The target is a peptidoglycan binding-like domain-containing protein from Cyanobacteriota.

Target sequence: MQLAERIGTQETISLEKLQNDSKLARELQQKLIDLGLLDPLADGKFGRFSTQALKDFQLLMKIEEEGLGKATIQALIEVKEVIPLQLSDNLASRIIKYMQSKNKNYFVARGKQRYNIIYIEGANADGVPNADKLNEWNDRRIVIEIAMGTPQIVGNWLATTEPGHYYTVNPMNPKGAARIAFGQYPAWQVGTHGNSEPHEALVQTGVVKLHRDRNKDGFRTGDPEDIGSHFGINQHWGYDNKLVDKASAGCLVGQTRQGHREFMQIIKQDRRYQLNNKYTFMSTIIAGDDLAKTVPA

Starting minibinder sequence: MDDSDDYDSPENQAQKAFLQAQWLLLQLHRRVRQEISDPEEQRRRLRELADQVRRFLADDLAGVDSEAARAEALRQFDAALAELL

Structure prediction before any mutation:
Amino acid sequence: MQLAERIGTQETISLEKLQNDSKLARELQQKLIDLGLLDPLADGKFGRFSTQALKDFQLLMKIEEEGLGKATIQALIEVKEVIPLQLSDNLASRIIKYMQSKNKNYFVARGKQRYNIIYIEGANADGVPNADKLNEWNDRRIVIEIAMGTPQIVGNWLATTEPGHYYTVNPMNPKGAARIAFGQYPAWQVGTHGNSEPHEALVQTGVVKLHRDRNKDGFRTGDPEDIGSHFGINQHWGYDNKLVDKASAGCLVGQTRQGHREFMQIIKQDRRYQLNNKYTFMSTIIAGDDLAKTVPA
Amino acid sequence: MDDSDDYDSPENQAQKAFLQAQWLLLQLHRRVRQEISDPEEQRRRLRELADQVRRFLADDLAGVDSEAARAEALRQFDAALAELL
């Protein structure tokens, strides 16, 4: 039964009934996803994440209902944004504009302590494109929160999205060094990275697309593609190294230990992670020159 | 994604694998529609990319201890692809 068919009824649909009606659950989930309060995809399983999103919606709309009542249904149908985005010309707003552009249409999480993780290839801290020299830290690891309506950068660290020179010429995989393709992936869980200096990190548990550098030229252009969940493309620290070199075999790496500790402390406050420590974080990898072209400063 | 807390069941493992593959398929479909204007070329390119994703899904499912759960996940993927073509 669709939500629109319940307008005007006095029947409240309990959370238990939502767990047993996958068609209604998917419709409700999709509306919460469209509001940025729930991660895609709508799967019809109205569990703890869906319940949190519904309760967050009700709180923001000042609705006191347990489950799906008349006021909640009406609000879900009418509202396109619980709190409208207030975008400006700053870097945080430009990243969100880029993610929401028609050519990308990436998911943007909304709400307090729901974090968006973005890597920008070839950009300085202010988003200005740089030369993106091989084997150097030229990229940004950025975390954005949209607690009310204004995007805010809550972390911005020097990083790399590419293998260093050592692994470009000495790849761990005979198909060539891994370079994650630009895109958005729900592919990382909190875990442990490293053998000699183990540390908390975001470890790959989901599917990513990557390019293999078979000709060892250090570029993505002309490289074959590979798809998998077992590449070990983790988000970890770069040991404070001056050059990328051995710090990355293709992982998403923040240059410093301290910056990475800050990153992990921030994302572990995410309400989705707090609800379930096996929460799979989404990350978006974008090109700095495409950001500048698509959403100029 | 509203993943179940019960990682252990073969049905939930297979469902998670399918949802990951479907996510990637939908992202690739959006890119294909934005980068290619000819509908026939769009379908050809989407089929190529979907074949790669499907092979990976099958490999990922090999660890799921239920032939029925593995088969259902592949059926779901094929249905999701058919809706886009």
């Amino acid at each position: 039964m669709q939500l629109a068919e319940r307008i005007g009824t006095q029947e409240t649909i309990s959370l238990e009934k939502l767990q047993n009606d996958s068609k209604l659950a998917r419709e409700l989930q999709q509306k919460l996803i469209d509001l940025g309060l729930l991660d895609p995809l709508a799967d019809g399983k109205f569990g703890r994440f869906s319940t949190q999103a519904l309760k967050d919606f009700q709180l923001l709309m000042k609705i006191e209902e347990e489950g799906l009542g008349k006021a909640t249904i009406q609000a879900l149908i009418e509202v396109k944004e619980v709190i409208p985005l207030q975008l400006s010309d700053n870097l945080a707003s430009r990243i969100i504009k880029y993610m929401q552009s028609k050519n990308k249409n990436y998911f943007v999480a909304r709400g307090k302590q729901r974090y968006n993780i973005i890597y920008i290839e070839g950009a300085n801290a202010d988003g200005v494109p740089n030369a993106d020299k091989l084997n150097e830290w030229n990229d940004r690891r950025i975390v954005i929160e949209i607690a009310m309506g204004t995007p805010q950068i809550v972390g911005n660290w020097l990083a790399t999205t590419e293998p260093g020179h050592y692994y470009t010429v000495n790849p761990m995989n005979p198909k060539g060094a891994a370079r994650i393709a630009f895109g958005q992936y729900p592919a990382w869980q909190v875990g442990t990275h490293g053998n000699s200096e183990p540390h908390e990190a975001l470890v790959q548990t989901g599917v990513v697309k990557l390019h293999r550098d078979r000709n060892k030229d250090g570029f993505r252009t002309g490289d074959p593609e590979d798809i998998g969940s077992h590449f070990g493309i983790n988000q970890h620290w770069g040991y404070d190294n001056k050059l990328v070199d051995k710090a990355s075999a293709g992982c998403l790496v923040g240059q410093t230990r301290q910056g990475h500790r800050e990153f992990m402390q921030i994302i572990k406050q995410d309400r989705r992670y707090q609800l379930n420590n096996k929460y799979t974080f989404m990350s978006t990898i974008i090109a700095g020159d495409d950001l500048a072209k698509t959403v100029p400063a | 994604m509203d993943d179940s807390d019960d990682y252990d069941s073969p049905e939930n493992q297979a469902q998670k694998a399918f949802l990951q593959a479907q996510w990637l398929l939908l992202q690739l479909h959006r890119r294909v529609r934005q980068e290619i204007s000819d509908p026939e070329e769009q379908r050809r390119r989407l089929r190529e990319l979907a074949d790669q994703v499907r092979r990976f899904l099958a490999d990922d499912l090999a660890g799921v201890d239920s032939e029925a759960a593995r088969a259902e996940a592949l059926r779901q993927f094929d249905a999701a692809l058919a809706e886009l073509l």

All structures and binding changes described here are computed by a model, not measured.

With the starting design as the reference, the first trial changes binder tryptophan 23 to valine, and the variant ranks far lower. Trp23, in the first helix, lies against target Pro40, Leu41, Gln184, Pro186 and Met282 and hydrogen bonds to the Gln184 backbone. With valine, the binder cannot be placed reliably, probably because the small side chain replaces neither the ring's surface nor its hydrogen bond.

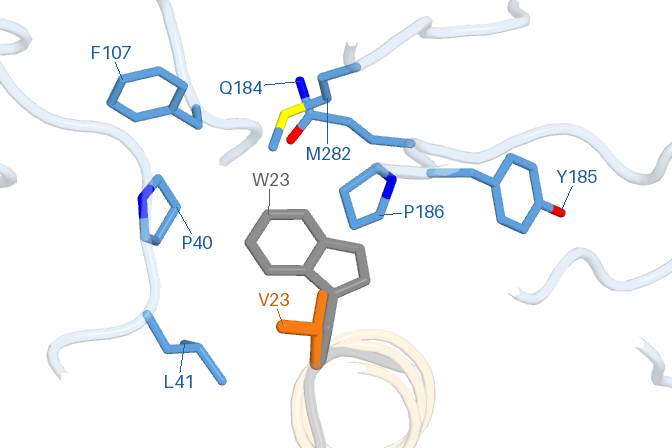
Tryptophan 23 (gray) to valine (orange), overlaid on the earlier pose, with target residues including Leu41, Gln184 and Pro186 in blue. In every panel, a dashed line is a polar contact in that particular model; the text goes by what most predictions agree on, which may be fewer bonds.

Changing glutamine 52 to leucine, in the binder's second helix, leaves the ranking about level. Gln52 only grazes target Ile227, whereas leucine rests against it. That contact, accompanied by gains and losses elsewhere, brings no net benefit, and the reference stays.

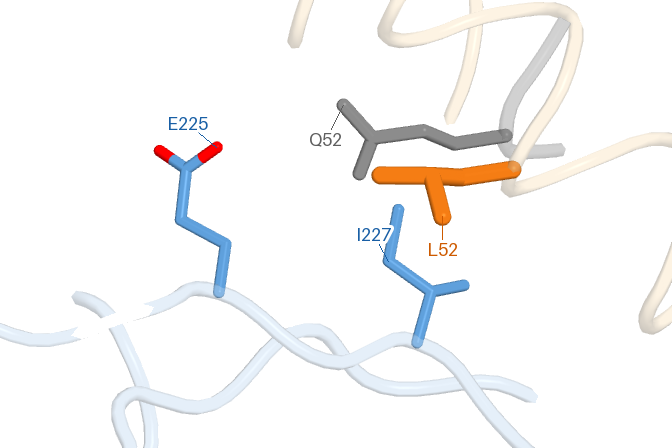
Glutamine 52 to leucine beside target Glu225 and Ile227.

In the binder's N-terminal loop, aspartate 2 to alanine makes little difference. Alanine gives up contacts with target Lys45 and Gly47 but also removes a negative charge near target Asp43, so the effects may cancel.

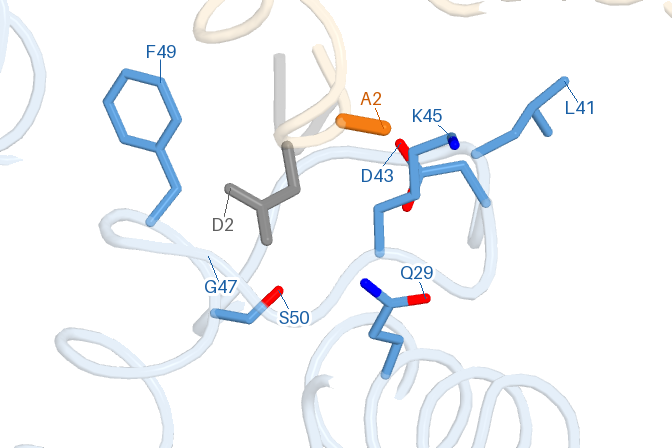
Aspartate 2 to alanine near target Asp43, Lys45 and Gly47.

Leucine 24 to tryptophan produces a large predicted loss. Binder Leu24 sits against target Ile227, and the variant has no dependable predicted arrangement. The bulky ring probably does not fit the space that leucine occupies.

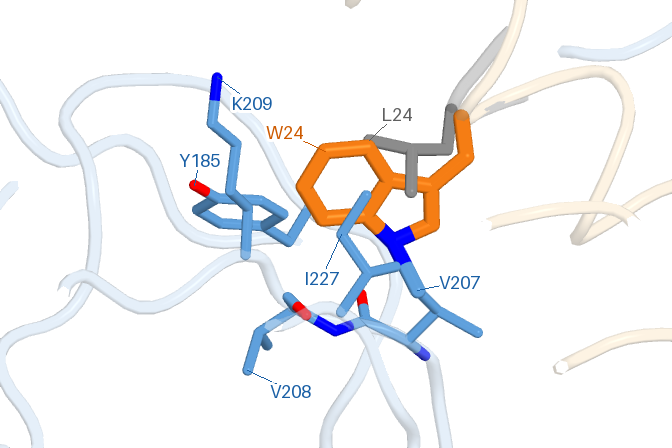
Leucine 24 to tryptophan among target Tyr185, Val207 and Ile227.

Glutamine 22 to tyrosine roughly ties with the reference and is not kept. Either binder side chain leans on target Leu41, so the aromatic ring finds no new partner.

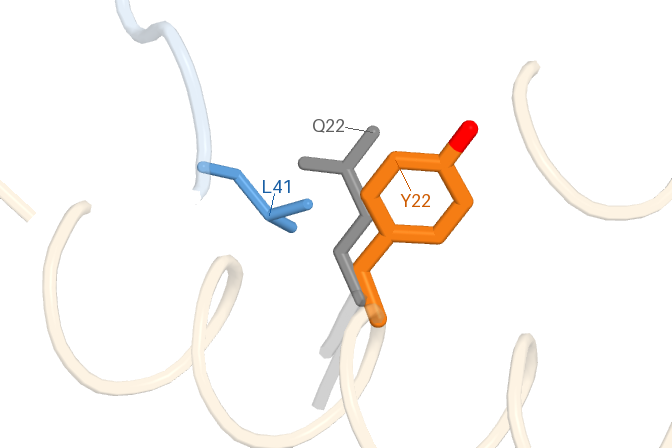
Glutamine 22 to tyrosine next to target Leu41.

The substitution of glutamine 27 to valine is predicted to destabilize the complex. Binder Gln27 only brushes target Tyr106 and Gln184, yet without it the binder's placement becomes uncertain. Those light contacts do not explain the loss, though valine's poorer fit in helices may contribute.

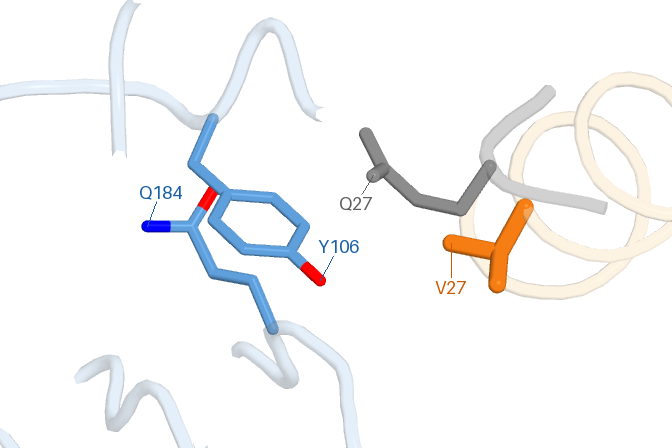
Glutamine 27 to valine near target Tyr106 and Gln184.

Glutamine 52 to methionine ranks higher and becomes the reference. Where glutamine hardly reached target Ile227, methionine lies along Glu225, Asp226 and Ile227. Among other shifts, binder Leu24 gains contact with target Tyr185 and Val207. Since leucine at position 52 engaged only Ile227 and brought no gain, methionine's longer, flexible reach is the likely advantage.

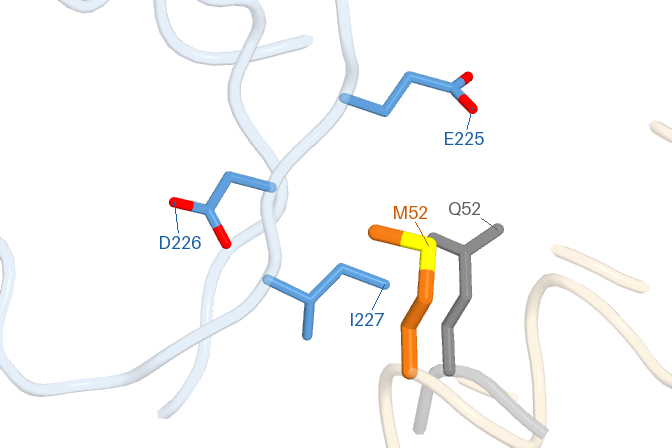
Glutamine 52 to methionine alongside target Glu225, Asp226 and Ile227.

With Met52 in place, glutamine 20 to histidine is far inferior by the score. Binder Gln20 hydrogen bonds to the backbone of target Pro186, and the histidine variant yields no trustworthy pose. A stiff ring may be unable to sit where the slender amide does.

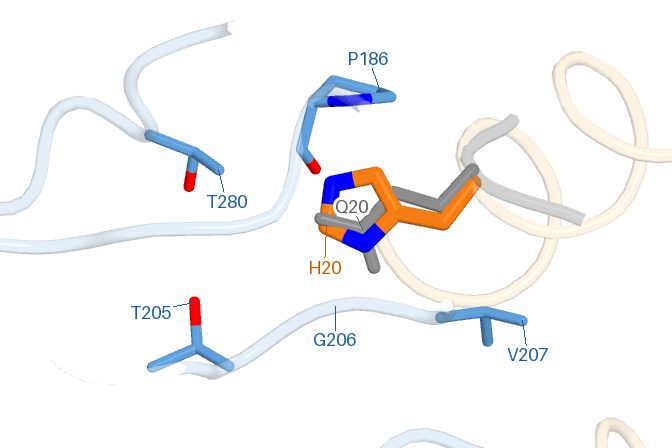
Glutamine 20 to histidine near target Pro186, Gly206 and Val207.

Arginine 31 to glutamate brings a large predicted gain and joins Met52 in the reference. Binder Arg31 hydrogen bonds to the backbone of target Phe182, but holds a positive charge close to target Lys209. Glutamate makes only faint contact with either, so relief of repulsion is a likelier explanation than any new bond of its own. Binder Gln20 also regains a hydrogen bond to the target's Val207 backbone.

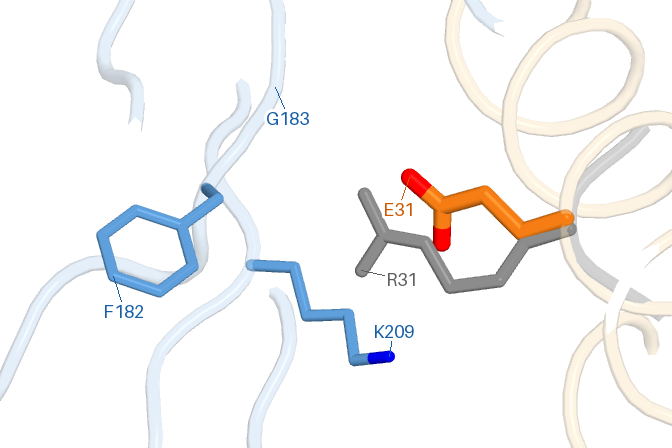
Arginine 31 to glutamate with target Phe182, Gly183 and Lys209.

At the binder's tip, methionine 1 to asparagine is essentially neutral. Met1 touches target Pro186, while asparagine instead meets Leu38 and Asp39, with hydrogen bonds to the target backbone at Asp39 and Leu41. This chain end seems able to trade partners without much consequence.

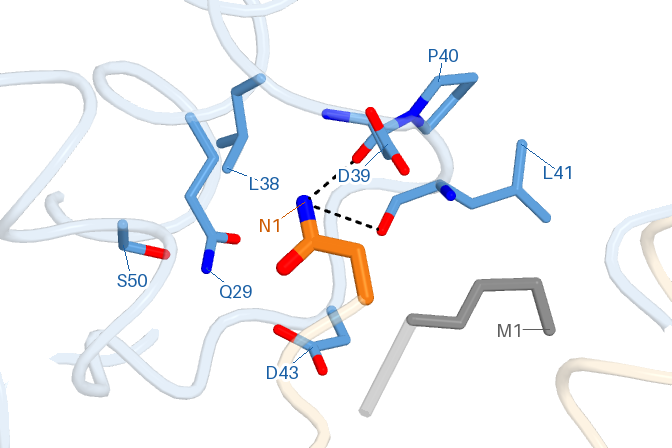
Methionine 1 to asparagine near target Leu38, Asp39 and Leu41.

Glutamine 27 to glutamate ranks far lower. In this reference, binder Gln27 nestles against target Gly183 and Gln184 and hydrogen bonds to the Gln184 backbone. Glutamate keeps a backbone hydrogen bond but loses the packing. Binder Glu31 gains a salt bridge to target Lys209, while binder Arg45 loses one to target Glu225. A charge may be costly to tuck against this backbone, and together with the valine result, this suggests a need for a long, neutral, polar side chain.

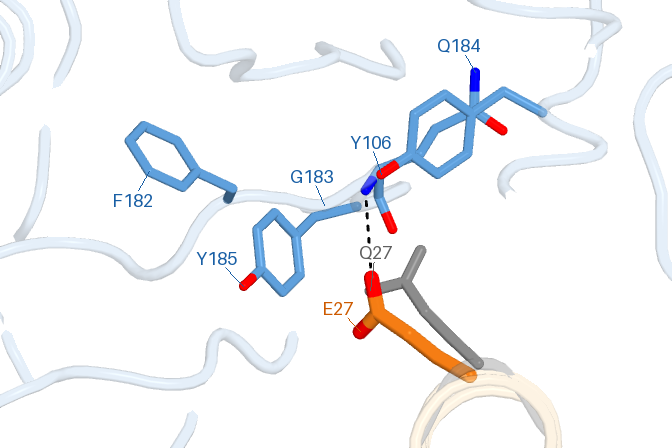
Glutamine 27 to glutamate beside target Gly183 and Gln184.

Changing glutamine 20 to alanine gives a predicted loss. The binder forfeits hydrogen bonds to the backbone of target Pro186 and Val207, keeping just a glancing contact with Val207. Histidine also ranked lower, so glutamine's shape and bonding pattern both appear to matter.

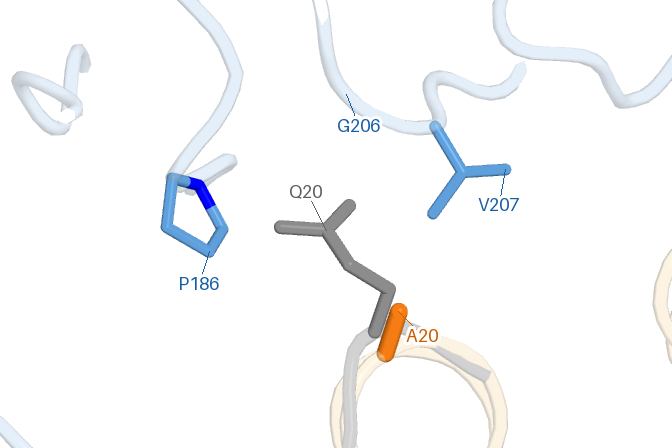
Glutamine 20 to alanine with target Pro186, Gly206 and Val207.

Aspartate 3 to asparagine scarcely moves the ranking. Binder Asp3 hydrogen bonds to target Gly47, Phe49 and Ser50, but lies near the like-charged Asp43. Asparagine settles against target Lys45 instead, and the removal of repulsion may offset the lost bonds.

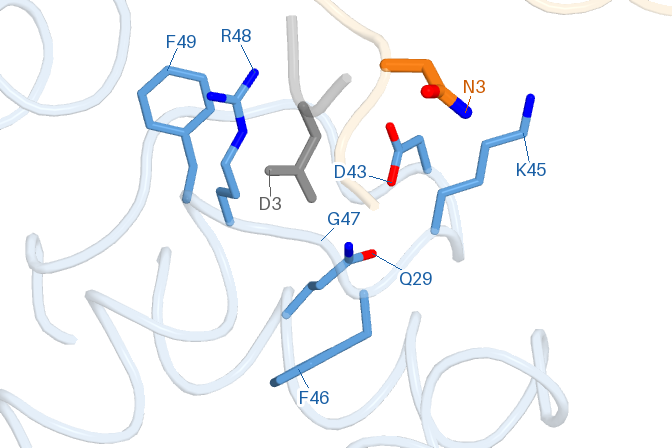
Aspartate 3 to asparagine near target Asp43, Lys45, Gly47 and Phe49.

Glutamine 22 to tyrosine, now tried with Met52 and Glu31 present, again comes out about even. Tyrosine keeps the contact with target Leu41, while binder Leu26 loses its own contact there. The reference retains glutamine.

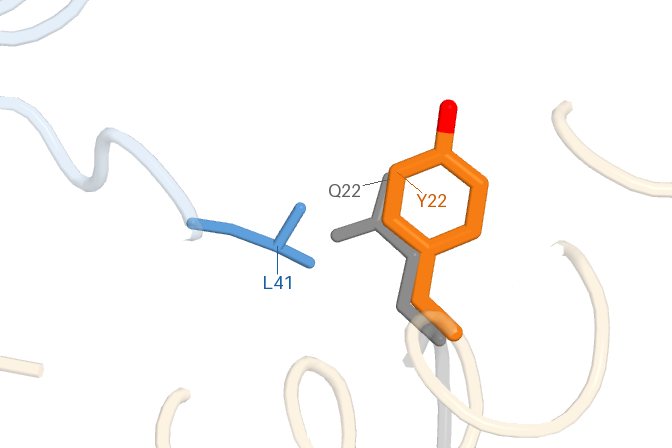
Glutamine 22 to tyrosine beside target Leu41.

Phenylalanine 56 to alanine is predicted to stabilize the complex and is carried forward. From the binder's second helix, Phe56 covers target Val207, Ile227, Gly228 and Ser229, whereas alanine touches only Ile227. Elsewhere, binder Asp8 gains a salt bridge to target Lys278, binder Lys16 a hydrogen bond to target Thr280, and binder Trp23 contact with target Phe107, although binder Gln20 lets go of target Gly206 and Val207. Removing the ring may let the whole binder seat more comfortably.

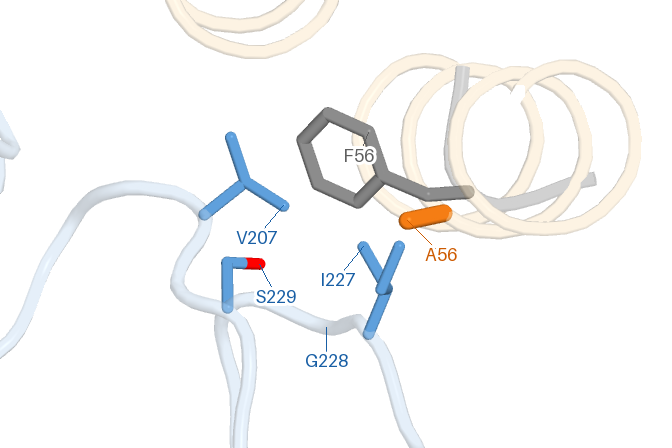
Phenylalanine 56 to alanine with target Val207, Ile227, Gly228 and Ser229.

Aspartate 5 to histidine ranks on a par with this reference and is not adopted. Binder Asp5 forms a salt bridge with target Arg48, while histidine finds no lasting partner. New backbone hydrogen bonds between binder Met1 and target Asp39 and Pro40 may compensate.

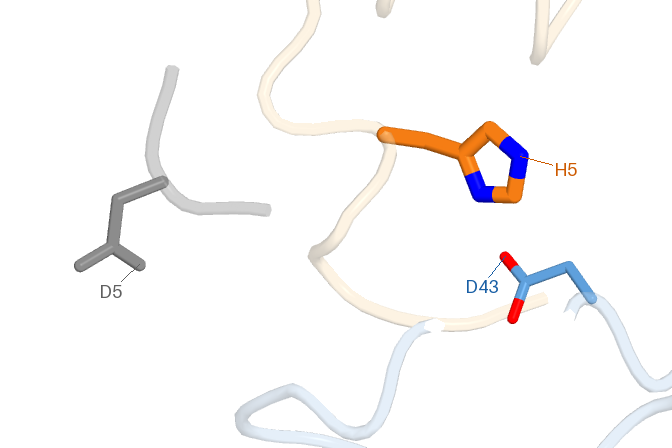
Aspartate 5 to histidine near target Asp43, with the old binder overlaid on the new pose.

The best design overall combines glutamine 52 to methionine, arginine 31 to glutamate and phenylalanine 56 to alanine. It ranks far higher than the start, and its interface is predicted with confidence.

Final sequence: MDDSDDYDSPENQAQKAFLQAQWLLLQLHREVRQEISDPEEQRRRLRELADMVRRALADDLAGVDSEAARAEALRQFDAALAELL

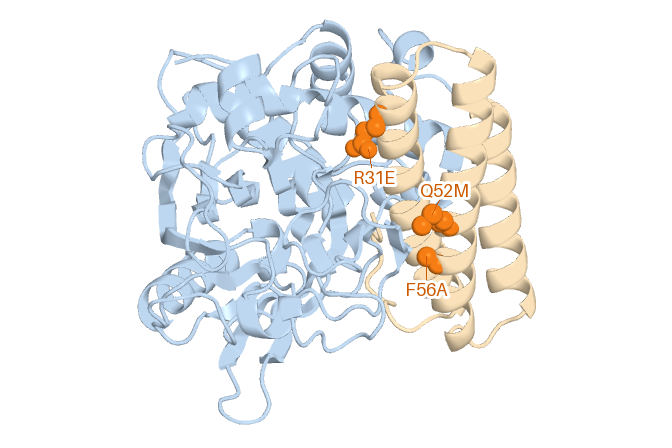
The final complex, with the target in pale blue, the binder in pale orange, and the substituted Glu31, Met52 and Ala56 side chains as orange spheres.

Against this target, the predictions favor a binder anchored by its first helix. Trp23 supplies a broad aromatic surface for the patch around target Pro40, Leu41 and Pro186, and Leu24 provides a medium-sized hydrophobic neighbor. The neutral amides of binder Gln20 and Gln27 bond to the target backbone. Near target Lys209, binder position 31 does much better with glutamate than with arginine.

On the second helix, the predictions favor a long, flexible methionine at 52 and a small alanine at 56, both against target Ile227. Binder position 22 and the N-terminal loop tolerate the substitutions tried without benefiting from them. The things to avoid are shrinking Trp23, putting a bulky ring at 24 or 56, replacing the amides at 20 and 27, and placing a positive charge at 31.